The target was an M67 family peptidase from Deinococcus, possibly a single domain of the protein: MRDNLWTHALRESPHECVGALGGTWQGQEGHVVTFYPFQNVSPTPETQYLAHPGHFLRALKAMRAEGLELAALYHSHPHGPGQPSLTDTRLAEYPVPYIIADLKSRLLHAYLLPTGERVRLIEAE

The starting binder was a nanobody of 119 residues: QVKLEESGGGLVQAGRSLRLSCAASEHTYGVNFMGWFRQAPGKERESVAVIYLRSDYTSYADSVKGRFTISRDNAKKTLYLQMNSLKPEDTAVYYCAAFSIGRAFRASWGQGTQVTVSS

Modelled complex:
């Protein structure tokens, strides 16, 4: 799972990548099962992301067909930092964690937005 | 839950145009994107065109790209599908849908409107 996310982020650099993680929830804990890469359709993809809506819809339908839910959204920062930008925070609209793949530090960070609270996701077996 | 009502379908000759409308019963707060879908007899329902409500970014099926245009009027709470250069292959029931994305996503569907394109 993590290797697939990093492969996607590195392939898209210097553009931001974007995608979704599907899984299950136990209370407030998200358990990641699947990975869905999307095309970034932002007009400024080096510093912003926008998920291709057809790709996003197909992923949501696939999750439903497999009995899964949206566990997280992910995107990359090709040049860091690992924290959400003001734009990431302002444009956050989905009630799931946001994962940032920081290519400079090679670390993954997960946040609730807009609060900026750090969270943990658990990869399911 | 948003209620959706389609209109503008009918019988039309190939090469002509139709404009479909989808009226939302209330404001689309919490809806992340809307779209038009179609289902021909004996086939699965397929995506035709989708629009993000926040950014207005649009995406089209390859079979309609360049001929169909999705648009919306926030003041009227109405989604449109302009269908130009219609072909017999466009014959289907057309559905409007609204999607709210959370942990589970929610879809609201209209009743559908028939479009029949004769040669």
């Amino acid at each position: 799972m993590r290797d697939n996310l990093w492969t996607h982020a590195l392939r898209e650099s210097p553009h931001e990548c974007v995608g979704a993680l599907g899984g299950t929830w136990q209370g407030q804990e998200g358990h990641v099962v699947t990975f869905y890469p999307f095309q970034n359709v932002s007009p400024t993809p080096e510093t912003q992301y926008l998920a291709h809506p057809g790709h996003f819809l197909r992923a949501l339908k696939a999750m439903r067909a497999e009995g899964l839910e949206l566990a997280a959204l992910y995107h990359s920062h090709p040049h860091g930092p690992g924290q959400p930008s003001l734009t990431d925070t302002r444009l956050a609209e989905y009630p799931v964690p946001y994962i940032i793949a920081d290519l400079k530090s090679r670390l993954l960070h997960a946040y609730l937005l807009p609060t900026g609270e750090r969270v943990r996701l658990i990869e399911a077996e | 839950q948003v209620k959706l009502e389609e209109s503008g379908g009918g019988l039309v000759q190939a090469g002509r145009s139709l404009r479909l409308s989808c009226a939302a019963s209330e404001h689309t707060y919490g809806v992340n994107f809307m779209g038009w879908f179609r289902q021909a007899p004996g086939k699965e329902r397929e995506s035709v065109a989708v629009i993000y409500l926040r950014s207005d970014y649009t995406s089209y099926a390859d079979s309609v790209k360049g001929r169909f245009t999705i648009s919306r009027d926030n003041a009227k709470k109405t989604l449109y599908l302009q269908m130009n250069s219609l072909k017999p292959e466009d014959t289907a029931v057309y559905y409007c849908a609204a999607f709210s994305i959370g942990r589970a996503f929610r879809a609201s569907w209209g009743q559908g409107t028939q479009v029949t394109v004769s040669s």

Structures and outcomes here were all computed, so every statement about binding is a prediction. Residues are numbered sequentially along each chain, without an antibody numbering scheme.

The site centred on a hydrophobic helical patch of the target, formed by Pro53, Phe56, Leu57 and Leu60. The binder covered it with residues from all three binding loops (CDRs) and the framework. At the rim, the binder's Arg54 reached the target's Arg90 and Leu91, its Arg103 reached the region around Trp25, and its Asn32 met Glu93 and Tyr94.

Each mutant was built on and compared with the reference, meaning the best design up to that point. Replacements always refer to the binder.

## Mutant 1: positions 54 and 103

Arg54→Ile + Arg103→Gly gave a far lower predicted affinity than the starting design. The mutant could not be placed reliably on the target, so only the old contacts offered clues. Arg54, in CDR2, had hydrogen-bonded to the backbone of the target's Arg90 and Leu91. Arg103, in CDR3, had rested on the target's Trp25 and hydrogen-bonded to Gly27, Gln28 and Leu70. Neither new residue has a side chain that donates hydrogen bonds, and either loss could have been responsible.

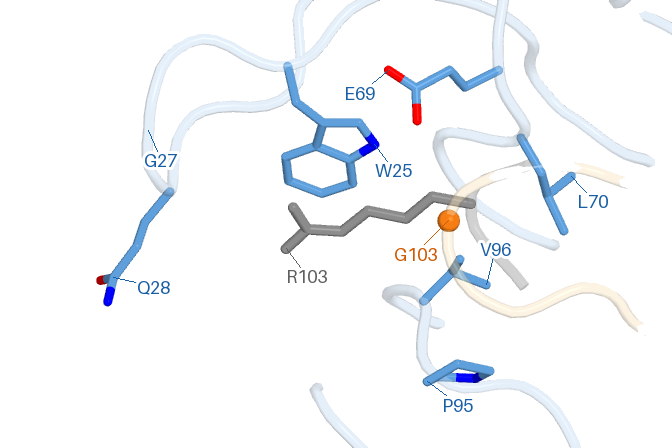
Arg103→Gly near the target's Trp25, Gly27, Gln28 and Leu70, with the old side chain in gray, the new residue in orange and the target in blue. Throughout, dashed lines are the polar contacts of just the one model drawn; the text follows the consensus of the predictions, so the two can differ.

## Mutant 2: positions 54 and 106

With Arg54→Asp + Arg106→Trp, predicted affinity fell steeply, and no dependable binding mode emerged. Arg106, in CDR3, had only grazed the target's Arg64, which made position 54 the likelier cause, though this was not isolated. Aspartate is short and negatively charged, a poor partner for backbone carbonyl oxygens.

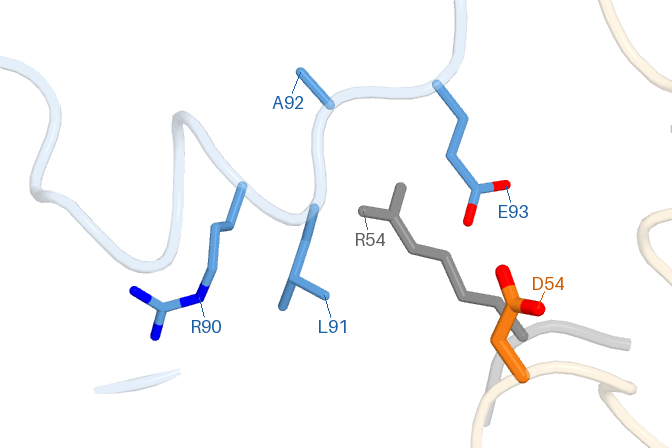
Arg54→Asp beside the target's Arg90, Leu91, Ala92 and Glu93.

## Mutant 3: position 55

Ser55→Thr lowered predicted affinity. The CDR2 serine had brushed the target's Leu50, while threonine made no consistent contact. So small a change in contacts did not explain the result.

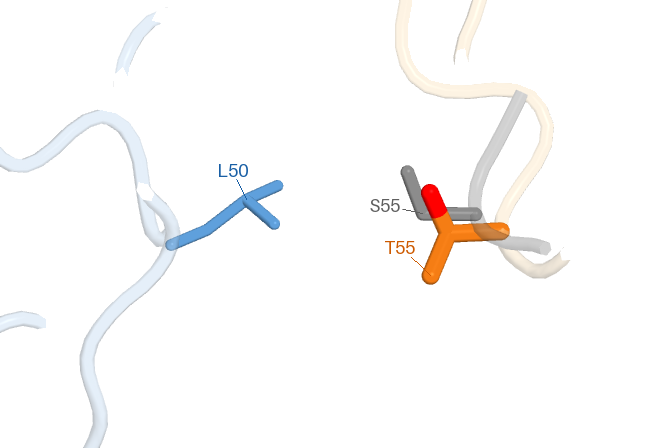
Ser55→Thr near the target's Leu50.

## Mutant 4: positions 52 and 57

Predicted affinity was much lower for Tyr52→Phe + Tyr57→Val, whose position on the target was uncertain. Both CDR2 tyrosines had lain against the target's Leu50 and Pro53. Tyr52 had also hydrogen-bonded to the backbone of the target's Ala51, and Tyr57 had reached Val41. Phenylalanine keeps the ring but lacks the hydroxyl, and valine covers much less surface, so either could have mattered.

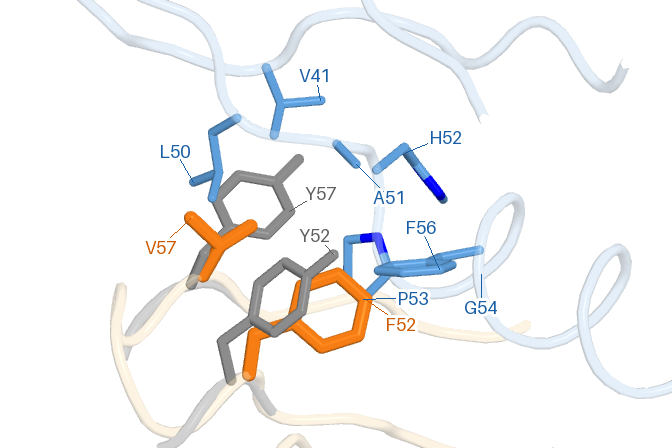
Tyr52→Phe + Tyr57→Val, laid onto the reference's pose, with the target's Val41, Leu50, Ala51 and Pro53.

## Mutant 5: positions 33 and 52

Phe33→Gly + Tyr52→Asp also brought a large drop in predicted affinity, with no trustworthy complex. Phe33, in CDR1, had covered the target's Leu57. Removing that ring while putting a charge in place of Tyr52 probably left the hydrophobic patch poorly matched.

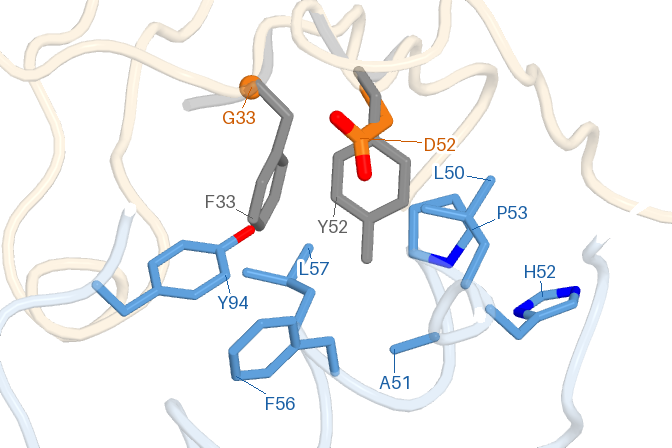
Phe33→Gly + Tyr52→Asp, laid onto the reference's pose, near the target's Leu50, Ala51, Pro53 and Leu57.

## Mutant 6: position 104

Ala104→Arg raised predicted affinity, and this mutant became the reference. The CDR3 alanine had scarcely reached Glu69, on a strand of the target. Arginine lay against that glutamate and formed a salt bridge with it. Its length and positive charge probably turned a near miss into a useful interaction.

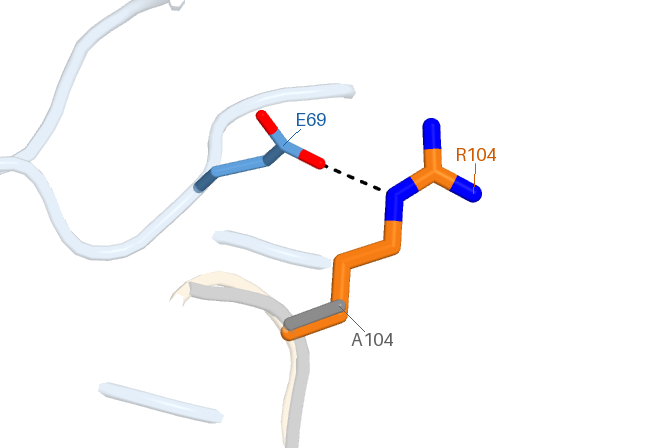
Ala104→Arg next to the target's Glu69.

## Mutant 7: positions 105 and 107

Phe105→Pro + Ala107→Glu left predicted affinity far below that of the new reference. Phe105, in CDR3, had spread across the target's Leu60, Lys61 and Arg64, and its backbone had hydrogen-bonded to Arg64. The smaller proline kept only Leu60, and the binder's Arg103 lost a contact it had made with the target's Glu69. Position 107 had no stable contact before or after.

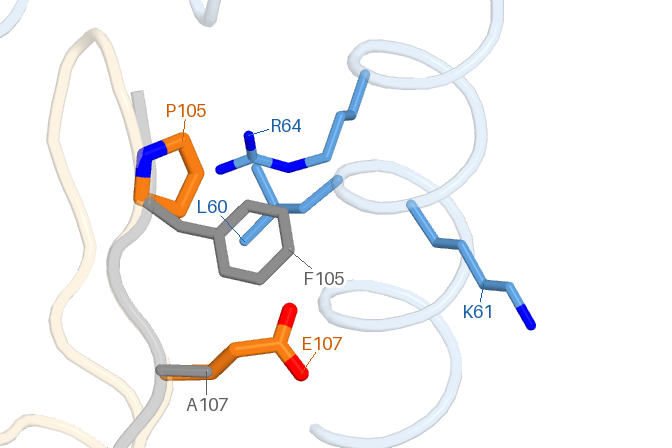
Phe105→Pro + Ala107→Glu with the target's Leu60, Lys61 and Arg64.

## Mutant 8: position 56

Asp56→Gly left predicted affinity essentially unchanged and was not carried forward. Neither residue engaged the target consistently, so this CDR2 side chain seemed to contribute little.

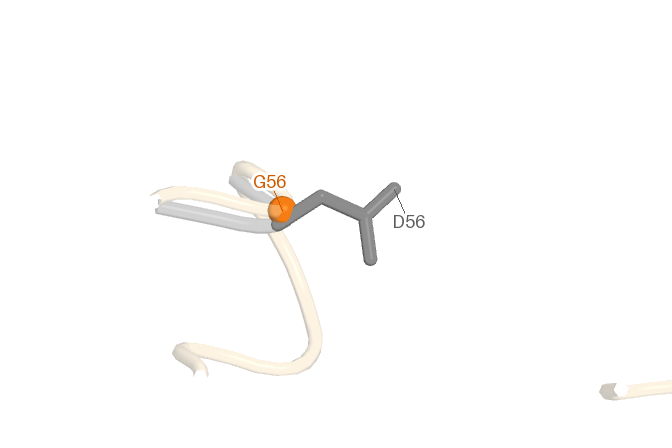
Asp56→Gly, with no target residue close enough to be drawn.

## Mutant 9: position 33

Phe33→Arg cut predicted affinity sharply and left the binding mode unresolved. It put a charged group where a ring had covered the target's Leu57. Burying a charge without a partner is costly, so this single replacement suggested that position 33 needed a nonpolar side chain.

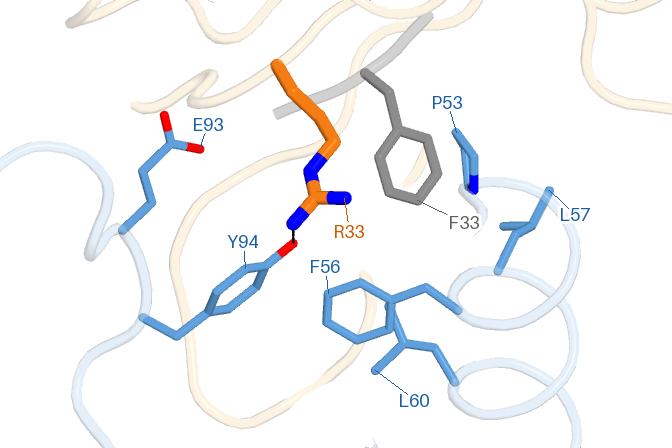
Phe33→Arg near the target's Pro53, Phe56, Leu57 and Leu60.

## Mutant 10: positions 52 and 57

For Tyr52→Lys + Tyr57→Asn, predicted affinity was again far lower, and the complex could not be modelled with confidence. Lysine and asparagine can form hydrogen bonds, but neither offers a broad ring to the target's Leu50 and Pro53. Losing those surfaces was a plausible cause.

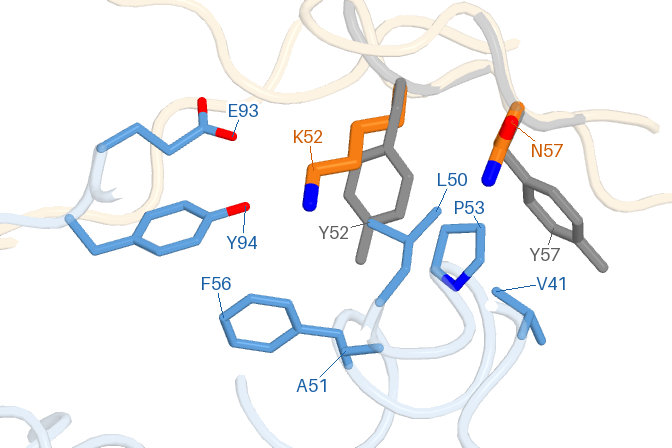
Tyr52→Lys + Tyr57→Asn, laid onto the reference's pose, beside the target's Val41, Leu50, Ala51 and Pro53.

## Mutant 11: positions 54 and 55

Arg54→Lys + Ser55→Asn produced a much lower predicted affinity and no reliable placement. In this reference, Arg54 hydrogen-bonded to the backbone of the target's Arg90, Leu91 and Ala92. Lysine keeps the charge but lacks the wide guanidinium group that can span several acceptors. Charge alone may not have been enough, although position 55 had already proved sensitive and could have shared the blame.

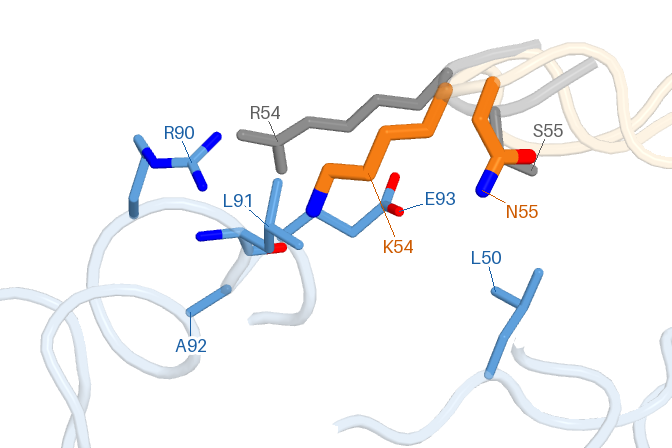
Arg54→Lys + Ser55→Asn, laid onto the reference's pose, with the target's Leu50, Arg90, Leu91 and Ala92.

## Mutant 12: position 105

On its own, Phe105→Pro gave a lower predicted affinity. Proline again held the target's Leu60 while giving up Lys61 and Arg64. The binder's Phe33 gained contact with the target's Pro53, but its Ile101 lost Leu60 and its Arg103 lost Glu69. The decline was milder than in mutant 7, implying that Ala107→Glu had added harm that its contacts did not explain.

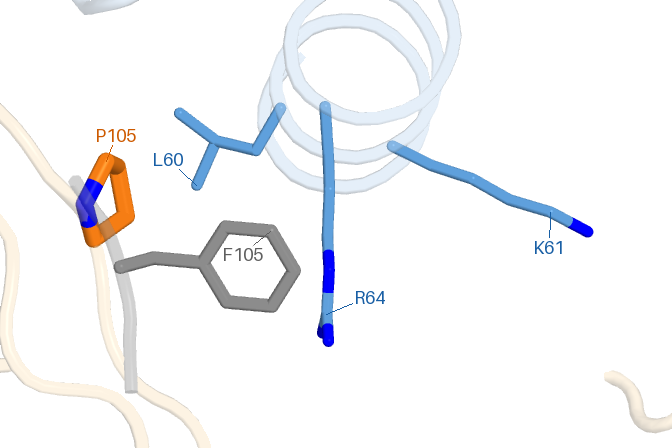
Phe105→Pro beside the target's Leu60, Lys61 and Arg64.

## Mutant 13: position 103

A large fall in predicted affinity followed Arg103→His. Histidine still lay on the target's Trp25 and hydrogen-bonded to it, but the bonds to Gly27, Gln28 and Leu70 disappeared. The neighbours changed too: the binder's Arg104 lost its salt bridge, and its Phe105 traded the target's Lys61 for Leu57. The long arginine therefore seemed to anchor this whole stretch of CDR3.

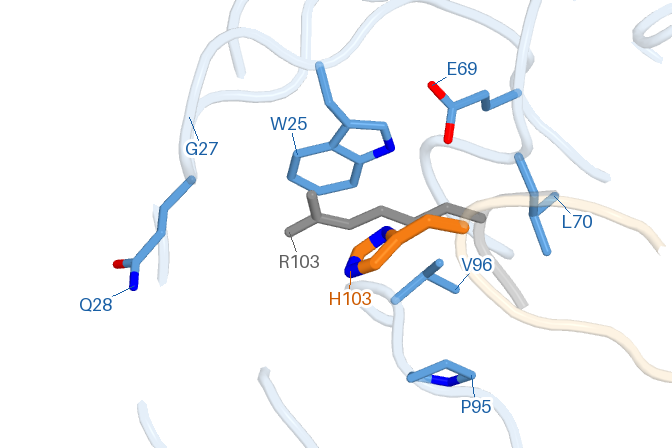
Arg103→His among the target's Trp25, Gly27, Gln28, Glu69 and Leu70.

## Mutant 14: positions 59 and 103

Ser59→Val + Arg103→Phe reduced predicted affinity greatly, and no convincing complex was found. Phenylalanine might stack on the target's Trp25, but it cannot supply arginine's side-chain hydrogen bonds. That fitted the other replacements at 103, although Ser59, which had touched the target's Pro53 from CDR2, changed as well.

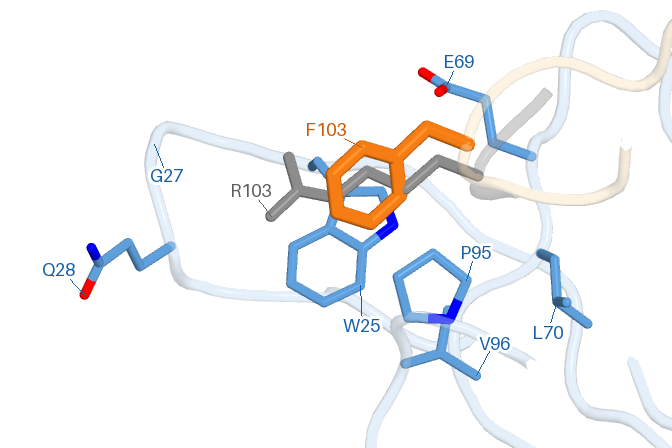
Arg103→Phe near the target's Trp25, Gly27, Gln28 and Leu70.

## Mutant 15: positions 57 and 101

Tyr57→Val + Ile101→Phe came out far lower in predicted affinity, with its placement in doubt. Ile101, in CDR3, had nestled against the target's Phe56, Leu60 and Tyr94, where a larger ring may not have fitted. Tyr57→Val had also appeared in mutant 4, so its lost surface was an equally plausible cause.

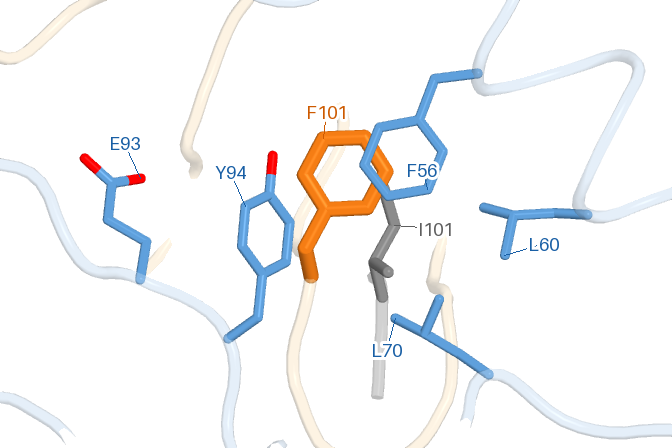
Ile101→Phe near the target's Phe56, Leu60 and Tyr94.

## Mutant 16: positions 33 and 105

With Phe33→Ile + Phe105→Pro, predicted affinity was higher, and both replacements joined the reference. Ile33 touched the target's Pro53 as well as Leu57, while Pro105 again met only Leu60. The binder's framework Phe37 lost the target's Leu57, and its Arg103 lost Glu69. Since the proline alone had been unfavorable, the gain pointed to isoleucine, whose compact nonpolar shape probably suited the helix. Ile33 was not tried without the proline, so it may have depended on that partner.

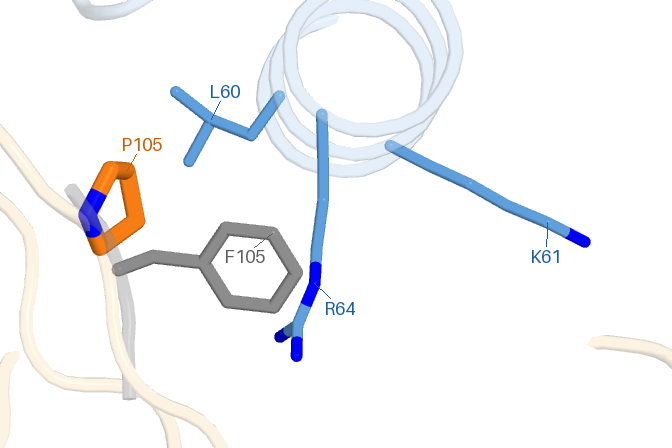
Phe105→Pro with the target's Leu60, Lys61 and Arg64.

## Mutant 17: positions 58 and 102

Thr58→Ala + Gly102→Thr gave a further rise in predicted affinity and became the reference. Gly102, in CDR3, had only skimmed the target's Leu70, Pro95 and Val96, whereas threonine settled against Pro95. Position 58, in CDR2, made no lasting contact in either form. Elsewhere, the binder's Val50 gained the target's Leu57, its Arg54 lost Glu93, and its Ser59 lost a hydrogen bond to His52. The added packing at 102 was a plausible source of the gain, but the two replacements were never separated.

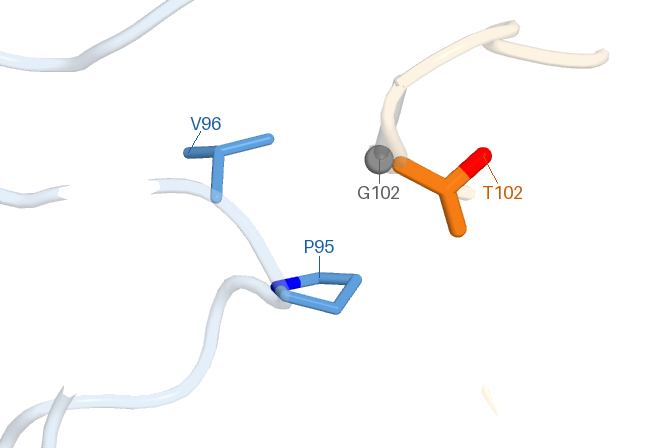
Gly102→Thr beside the target's Pro95 and Val96.

## What the predictions favored

The best design carried Phe33→Ile + Thr58→Ala + Gly102→Thr + Ala104→Arg + Phe105→Pro. Its interface was modelled with confidence, and its predicted affinity was far higher than at the start.

Its sequence was: QVKLEESGGGLVQAGRSLRLSCAASEHTYGVNIMGWFRQAPGKERESVAVIYLRSDYASYADSVKGRFTISRDNAKKTLYLQMNSLKPEDTAVYYCAAFSITRRPRASWGQGTQVTVSS

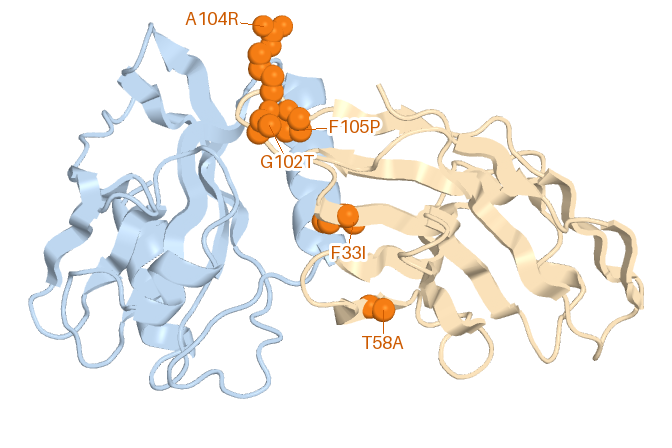
The final complex, with the target in pale blue, the binder in pale orange and the side chains that differ from the start as orange spheres.

The predictions favored nonpolar cover for the target's helical patch, supplied by the binder's Ile33, Val50, Phe99, Ile101 and Pro105, with the proline acceptable alongside Ile33 but unfavorable alone. Beside these, the binder's Tyr52 and Tyr57 lay over the target's Leu50 and Pro53, and its Thr102 met Pro95.

At the rim, they favored arginine at three binder positions: 54 for the target's backbone at Arg90 and Leu91, 103 for Trp25, Gly27 and Gln28, and 104 for Glu69. The evidence was most direct for 103 and 104, since Arg54, like the two tyrosines, was only ever replaced together with another residue.

The changes to avoid were a charge at 33, shorter side chains at 103 and threonine at 55. Glutamate at 107, and giving up Arg54 or either tyrosine, were probably unfavorable too.